Fitting a nanobody to a helical protein surface

How does a binder grip a surface where oily side chains lie among charged and polar ones? It has to cover the former closely without burying the latter unpartnered. That is the problem posed by this largely helical site on ABC-three component system middle component 6, from Bacillales.

The target sequence is: MDFFHLSKHQAVEENILVSSKIIYELLKSSMHIDELFLEYAHSRNLILSLNIERILYLSLAFLYSVNKVEITNNMVRRA

The starting nanobody (VHH) is: QVQLQESGGGLVQAGGSLRLSCAASGTLSGINLMGWYRQAPGKERELVASIFSEGIAFYADSVKGRFTISRDNAKNTVYLQMNSLKPEDTAVYYCAVIIVYIGRVRGAPSYWGQGTQVTVSS

Predicted structure:
């Protein structure tokens, strides 16, 4: 699945694809969603803002839609 | 609970078009991704296209350029315009909604329609 291929473009769907790739790579093991979002922000040298949190939630929905992650009780893991 | 009602399936000749519709009951809260999946006999169910309420859409490679997903947020309805249909598009098409709730006990509940048959004859 090539959904990571478009990481250099600036379209909104590409921001979701880039964030999804980073999230997926951070998931070495099951992580609490709060920990995952803080690790994302830290890895990107970003402050975790409301806009960034929204993008991360969209990214989780996308990853779930393509069967790459499971989400249960605030825990996220690779499927 | 969200209930999904699909319509628009049927029999069509290769090269033809169909438009699928799926209406969701109730109010969709949180981040929600509506989409279409398909399953041909003996194959796993696969994503065809999906769309967020903001209009951000994703497509399977096999349908890019031929299928268009769109969404009417006021009606909680998602549409799949299927053009240039091929026999390999023959499958049961399922509507689905995935909901992610911001800042709450988090799951990603998904809701599924009963499916509608699309048959493309040569």
């Amino acid at each position: 699945m090539d959904f990571f291929h478009l990481s250099k473009h600036q379209a909104v769907e590409e921001n979701i694809l880039v964030s999804s790739k980073i999230i997926y790579e951070l998931l070495k093991s099951s992580m609490h969603i709060d920990e995952l979002f803080l690790e994302y922000a830290h890895s990107r040298n970003l402050i975790l803002s409301l806009n960034i949190e929204r993008i991360l939630y969209l990214s989780l929905a996308f990853l779930y839609s393509v069967n790459k992650v499971e989400i249960t009780n605030n825990m996220v893991r690779r499927a | 609970q969200v209930q999904l009602q699909e319509s628009g399936g049927g029999l069509v000749q290769a090269g033809g078009s169909l438009r699928l519709s799926c209406a969701a009951s109730g109010t969709l809260s949180g981040i929600n991704l509506m989409g279409w999946y398909r399953q041909a006999p003996g194959k796993e169910r696969e994503l065809v296209a999906s769309i967020f309420s903001e209009g951000i859409a994703f497509y399977a490679d096999s349908v890019k350029g031929r299928f268009t997903i769109s969404r009417d947020n006021a009606k909680n309805t998602v549409y799949l315009q299927m053009n240039s249909l091929k026999p390999e598009d023959t499958a049961v098409y399922y509507c689905a909604v995935i909901i992610v709730y911001i800042g709450r006990v988090r799951g990603a509940p998904s809701y599924w329609g009963q499916g509608t048959q699309v048959t493309v004859s040569s």

Residues are numbered sequentially along each chain, not by an antibody scheme. All structures and binding effects here are computed, and none has been tested at the bench. Mutations are always in the nanobody, and each mutant is made from and compared with the baseline, the best design so far.

1. In CDR2, E54 forms a salt bridge with target R54, while in CDR3, A108 packs against target Y64 and hydrogen-bonds to it through the backbone. Does a mutant with E54W and A108F outperform the baseline? No, it is predicted to bind less well, and no reliable pose emerges. Losing the charge pair or crowding the interface with rings could each be responsible.

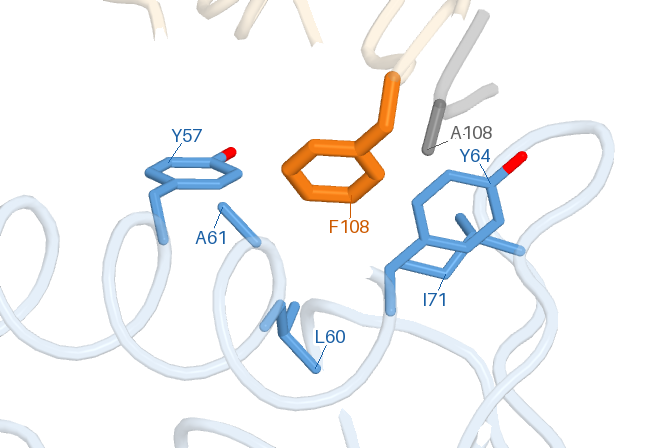
A108F near target Y57, Y64 and I71, with the old side chain gray, the new one orange and target residues blue. The close-ups each come from a single predicted structure, whose polar contacts are dashed; the text goes by what most predictions agree on, which may be fewer bonds.

2. Within CDR3, I98 rests on target Y64 and S65, R106 makes a backbone hydrogen bond with target N73, and S110 grazes target Y64. Would I98H, R106Y and S110D be worth keeping together? No, predicted binding declines. The complex is too uncertain to show new contacts, and the mutations cannot be judged separately.

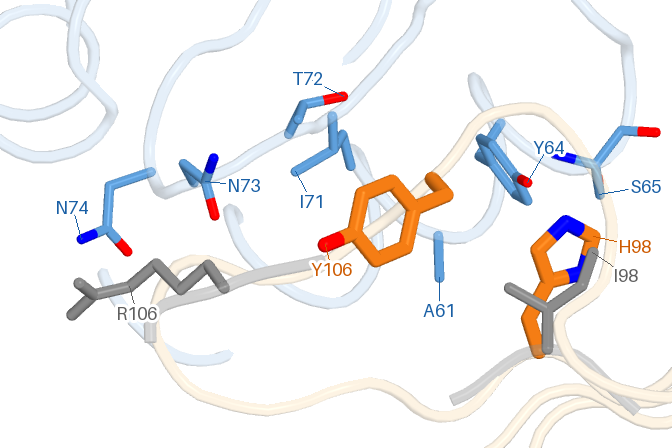
R106Y and I98H, laid onto the earlier design's pose, with target Y64, S65 and N73.

3. E54Q keeps roughly the shape of the glutamate that pairs with target R54 but removes its charge. What does that do to affinity? It lowers the predicted affinity and leaves the pose unsettled. Since nothing else changes, the negative charge itself seems to matter.

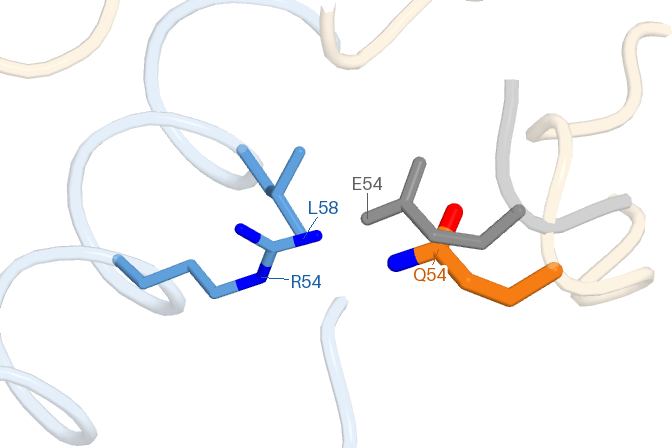
E54Q beside target R54 and L58.

4. R106 holds target N73 through its backbone. Does R106Y alone outperform the baseline? Yes, it is predicted to bind better, and it becomes the baseline. The tyrosine packs among target I33, Y57, L60 and I71 and hydrogen-bonds to the backbone of target Y57 and A61, while its own backbone bonds to target N74. Filling this hydrophobic pocket apparently outweighs backbone bonds lost at binder G103 and A108. The earlier triple mutant therefore probably suffered from I98H, S110D or both.

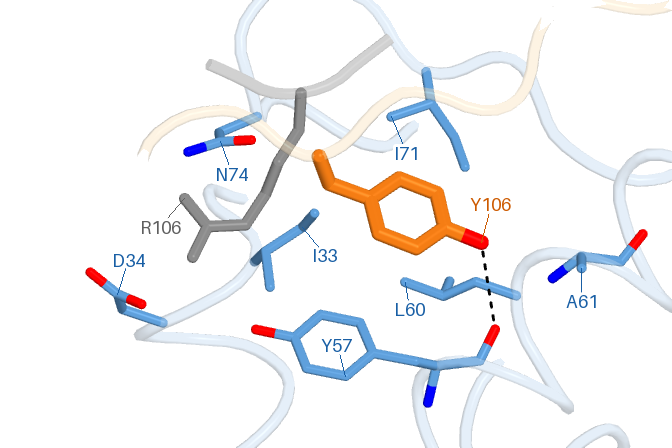
R106Y among target I33, Y57, L60 and I71.

5. L33, in CDR1, only brushes target A61, F62 and S65. Would L33V be worth adopting? No, predicted binding falls sharply, with no dependable pose. Such light contacts do not explain the loss; perhaps leucine supports neighboring nanobody side chains in a way the shorter valine cannot.

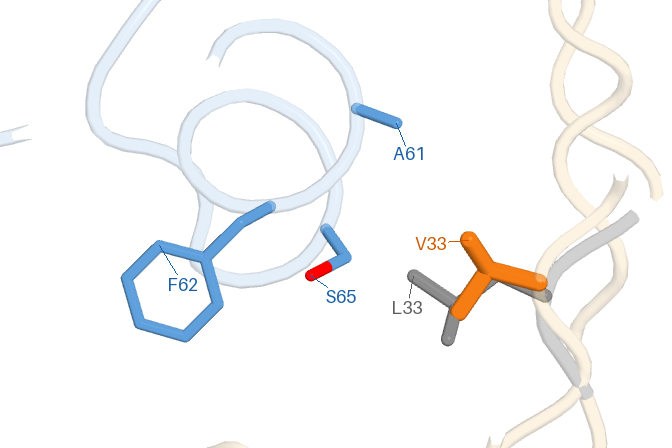
L33V near target A61, F62 and S65.

6. I102, in CDR3, lies against target Y57. What does I102L, which merely moves a branch, do to affinity? It greatly lowers the predicted affinity, and the docking becomes uncertain. The two residues are equally large and similarly oily, so branching next to the backbone may matter for the fit or the loop's shape.

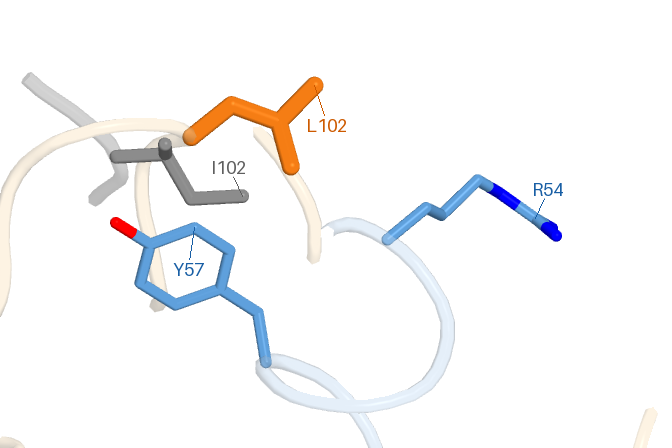
I102L beside target R54 and Y57.

7. F52, in CDR2, covers target I16, L58 and A61. Does F52E outperform the baseline? No, it is predicted to bind far less well and finds no convincing pose. A carboxylate is costly to strip of water, and this nonpolar patch presumably offers little in return.

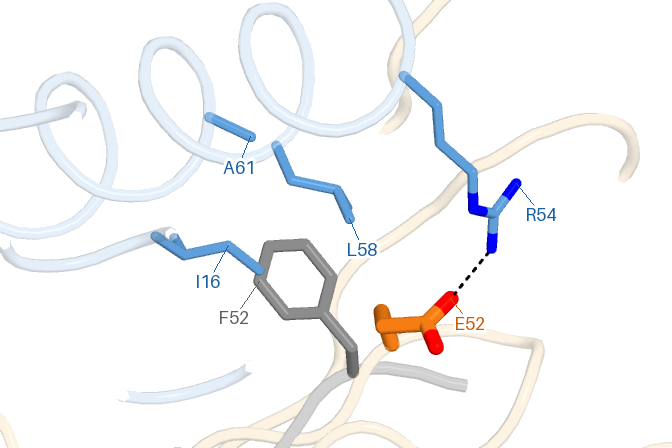
F52E with target I16, R54, L58 and A61.

8. F58, in CDR2, packs on target E13, I16, L17 and F62; L33 skims target A61, F62 and S65; and I102 meets target Y57. Would L33Y, F58R and I102L be worth keeping as a set? No, predicted binding drops steeply, and the pose is unresolved. I102L was already very costly alone, so we learn little about the other two.

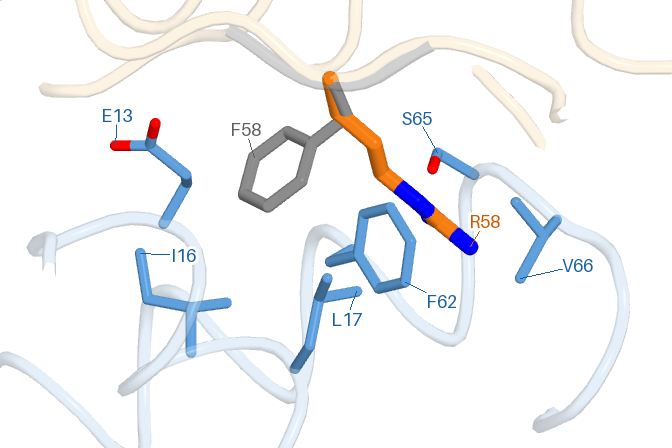
F58R, laid onto the earlier design's pose, with target E13, I16, L17 and F62.

9. G107 and P109, in CDR3, have no lasting contact with the target. What do G107S and P109V do to affinity? They raise it in the prediction, and both join the baseline. S107 just reaches target I71, and V109 target Y64. Meanwhile binder V100 regains packing on target A61, and binder Y106 adds a backbone bond to target N73. Replacing glycine and proline may let the loop settle differently, though neither mutation can claim the credit alone.

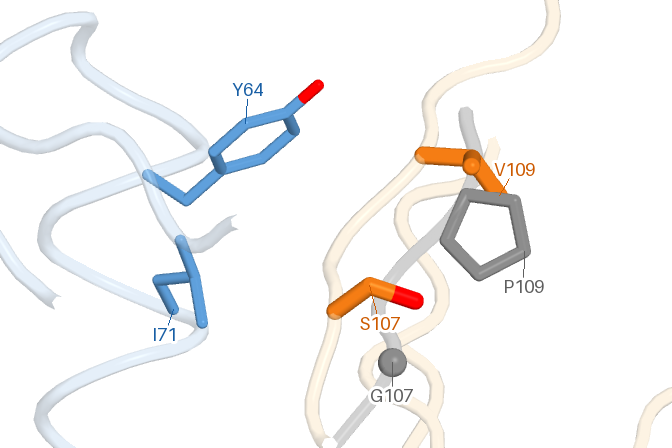
G107S and P109V near target Y64 and I71.

10. Binder V100 sits on target A61, I102 on target Y57, and Y106 on target I33 and Y57. Does the mutant combining V100W, I102Y and Y106N outperform the baseline? No, it is expected to underperform. W100 reaches target I33, Y57, L60, A61 and I71, and N106 hydrogen-bonds to target N74, but Y102 scarcely meets target Y57. Supplying the pocket's ring from another position seems not to offset the changes at 102 and 106.

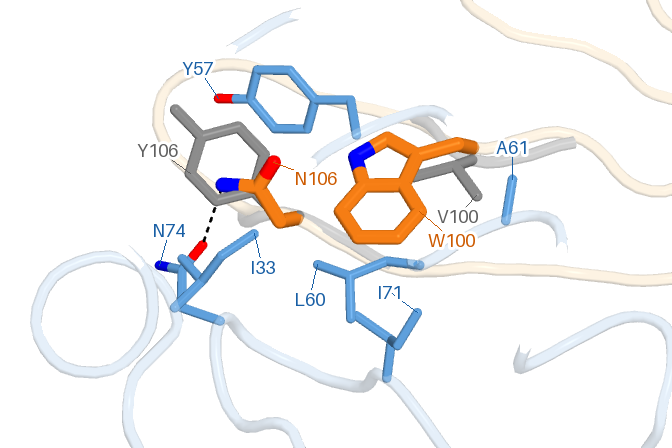
Y106N and V100W among target I33, Y57, L60, I71 and N74.

11. Binder F58 now packs on target I16, L17 and F62, and S110 lightly touches target Y64. Would F58W and S110Y be worth adopting? No, predicted binding declines greatly. W58 reaches target F3, F4 and V66, and Y110 packs on target Y64. However, binder F52 leaves target A61, I56 leaves target I16, and A108 loses its backbone bond with target I71. The larger rings may pry the established interface apart.

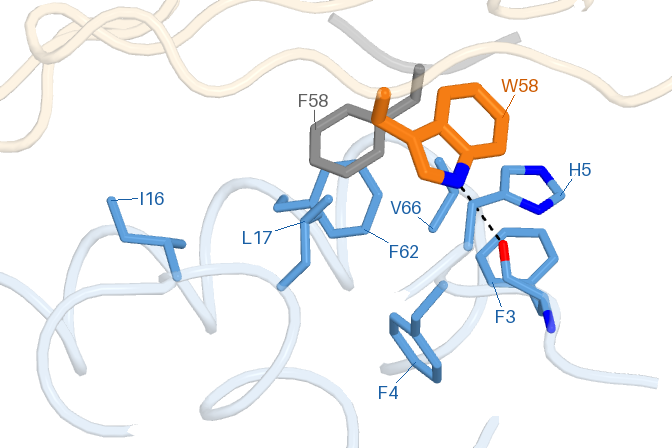
F58W with target F3, F4, L17, F62 and V66.

12. S53 and A57, in CDR2, make no steady target contact, whereas V105, in CDR3, packs on target N73. What do S53P, A57T and V105N do to affinity? Together they raise the predicted affinity and are carried forward. P53 still has no steady contact, T57 grazes target E13, and N105 brushes target N73 and N74. These contacts do not account for the gain, although proline might stiffen CDR2 and asparagine might suit its polar surroundings.

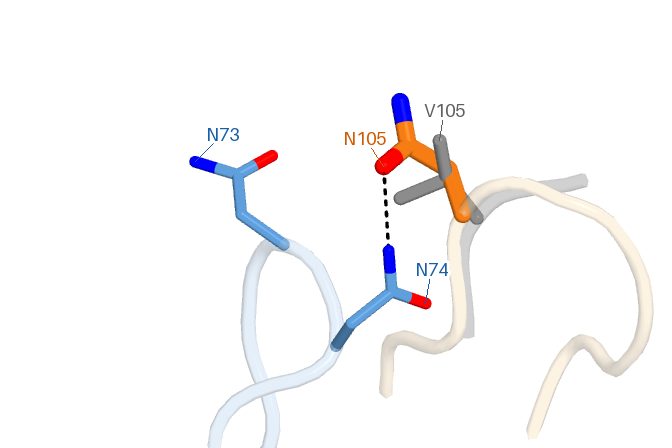
V105N beside target N73 and N74.

13. Binder F58 lies on target E13, I16, L17 and F62, G103 skims target N74, and Y106 packs on target I33, Y57 and N74. Does a mutant with F58L, G103D and Y106G outperform the baseline? No, its predicted binding is weaker. L58 loses target I16, D103 gains nothing, and G106 keeps the backbone bonds to target N73 and N74 but has no side chain to pack. Those bonds apparently cannot make up for the missing rings.

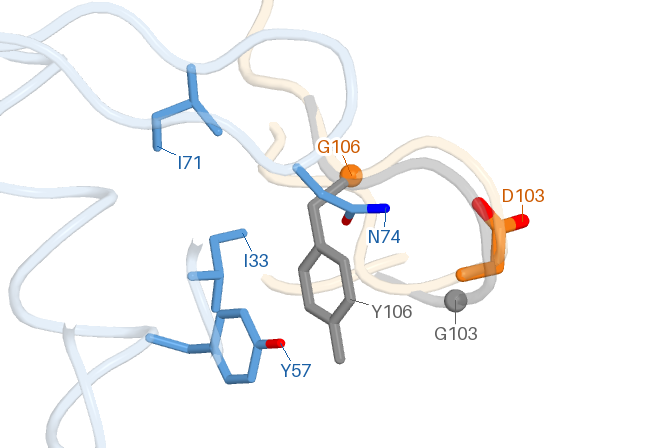
Y106G and G103D near target I33, Y57, I71 and N74.

14. Binder F52 rests on target L58 and A61, and N105 lies loosely by target N73 and N74. Would F52T and N105T be worth keeping? No, predicted binding is much worse. T105 packs on target N73, but T52 hardly reaches target L58. Given the result for F52E, losing the phenyl ring is the likelier cause.

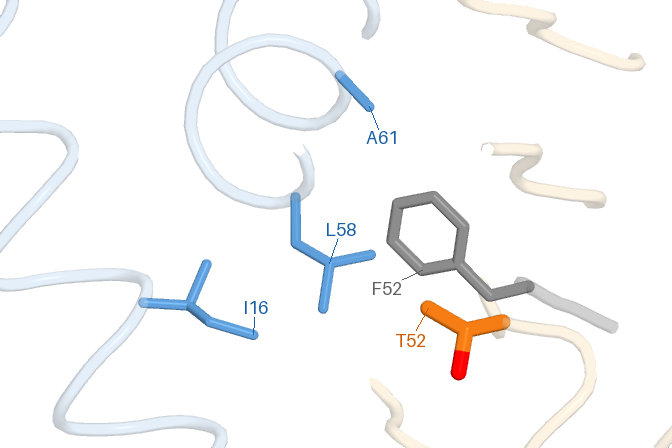
F52T with target I16, L58 and A61.

15. Binder S110 makes only glancing contact with target Y64. What does S110W do to affinity? It lowers the predicted affinity, even though W110 packs on target Y64 and S65 and hydrogen-bonds to that tyrosine. Framework residue L47 loses its packing on target V66, so the bulky ring may shift the nanobody. Added contacts need not mean a better overall fit.

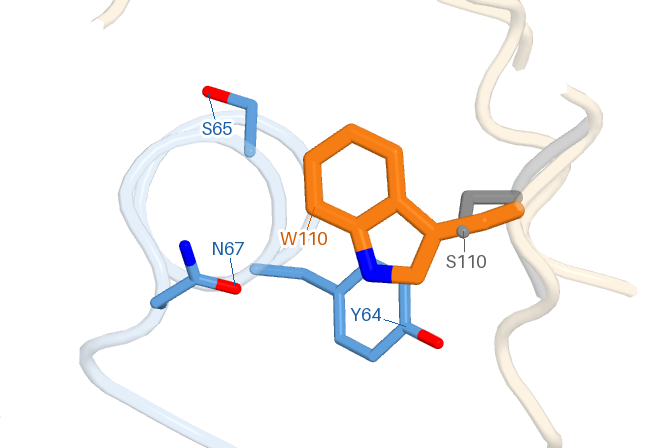
S110W beside target Y64, S65 and N67.

16. Binder F58 spans target E13, I16, L17 and F62, while S107 brushes target I71 and T72. Does the mutant with F58N and S107T outperform the baseline? No, it is predicted to fall far short. T107 gains a hydrogen bond to the backbone of target N73, but N58 packs only on target F62. A small polar group probably covers this mostly oily patch poorly.

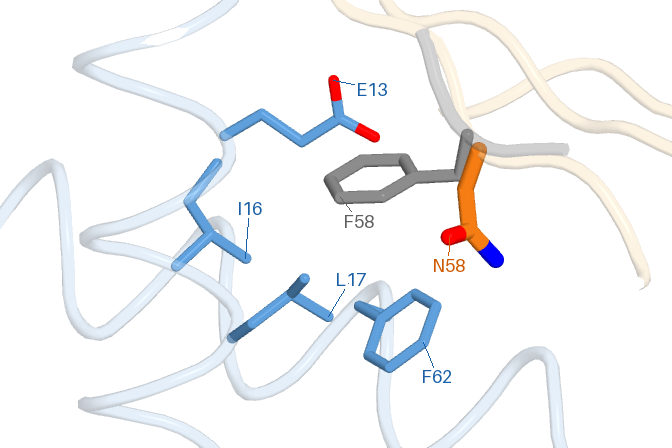
F58N with target E13, I16, L17 and F62.

17. In CDR2, I56 packs on target V12, E13 and I16, next to the patch under F58. Would I56V and F58I, both still hydrophobic, be worth adopting? No, predicted binding falls a long way. V56 only grazes target V12 and I16, and I58 retains just target F62. Oiliness seems insufficient without the reach to meet the helix.

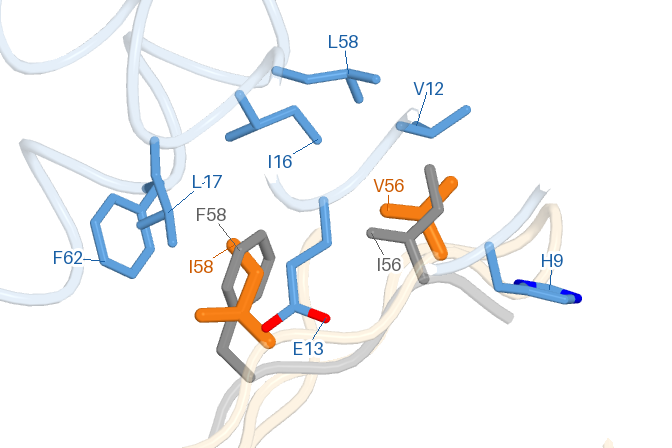
F58I and I56V with target V12, E13, I16, L17 and F62.

18. Binder Y106 packs on target I33, Y57 and N74 and hydrogen-bonds to target Y57. What does Y106W do to affinity? It raises the predicted affinity and enters the baseline. Tryptophan gives up the bond to target Y57 but keeps the packing and the backbone bonds to target N73 and N74, and it also reaches target F37. The pocket appears to value a larger ring more than a hydroxyl.

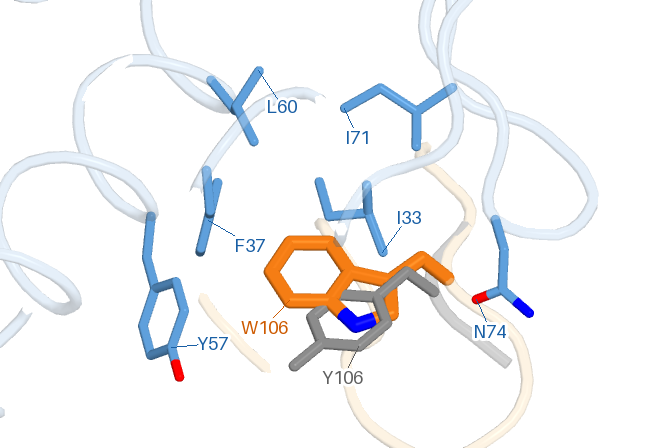
Y106W among target I33, F37, Y57 and N74.

That mutant is the best design overall, carrying S53P, A57T, V105N, R106W, G107S and P109V relative to the start. It is predicted to bind far better than the starting nanobody, and its interface is modeled with confidence.

Its sequence is: QVQLQESGGGLVQAGGSLRLSCAASGTLSGINLMGWYRQAPGKERELVASIFPEGITFYADSVKGRFTISRDNAKNTVYLQMNSLKPEDTAVYYCAVIIVYIGRNWSAVSYWGQGTQVTVSS

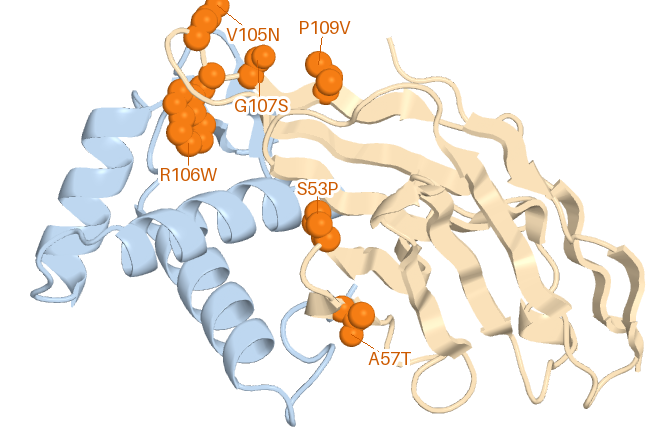
The final complex, with the target pale blue, the nanobody pale orange and side chains that differ from the start as orange spheres.

What, then, does this target want? The predictions favor a large aromatic at binder position 106, best of all tryptophan, in the pocket formed by target I33, F37 and Y57, with the CDR3 backbone bonded to target I71, N73 and N74. From CDR2 they favor a negative charge at 54 opposite target R54, phenylalanine at 52 over target L58 and A61, and I56 and F58 across target V12, E13, I16, L17 and F62. Every replacement at 56 or 58 fares worse, though always alongside other mutations.

The predictions also favor keeping binder L33 and I102, where even conservative swaps are very costly, and retaining the hydrophobic I98 and V100, which are tested only in combinations. Positions with little direct contact leave room for gains, as the sets S53P, A57T, V105N and G107S, P109V suggest. They disfavor small or charged side chains over the oily patches, a neutral residue at 54, and bulk at 110, even when it adds contacts of its own.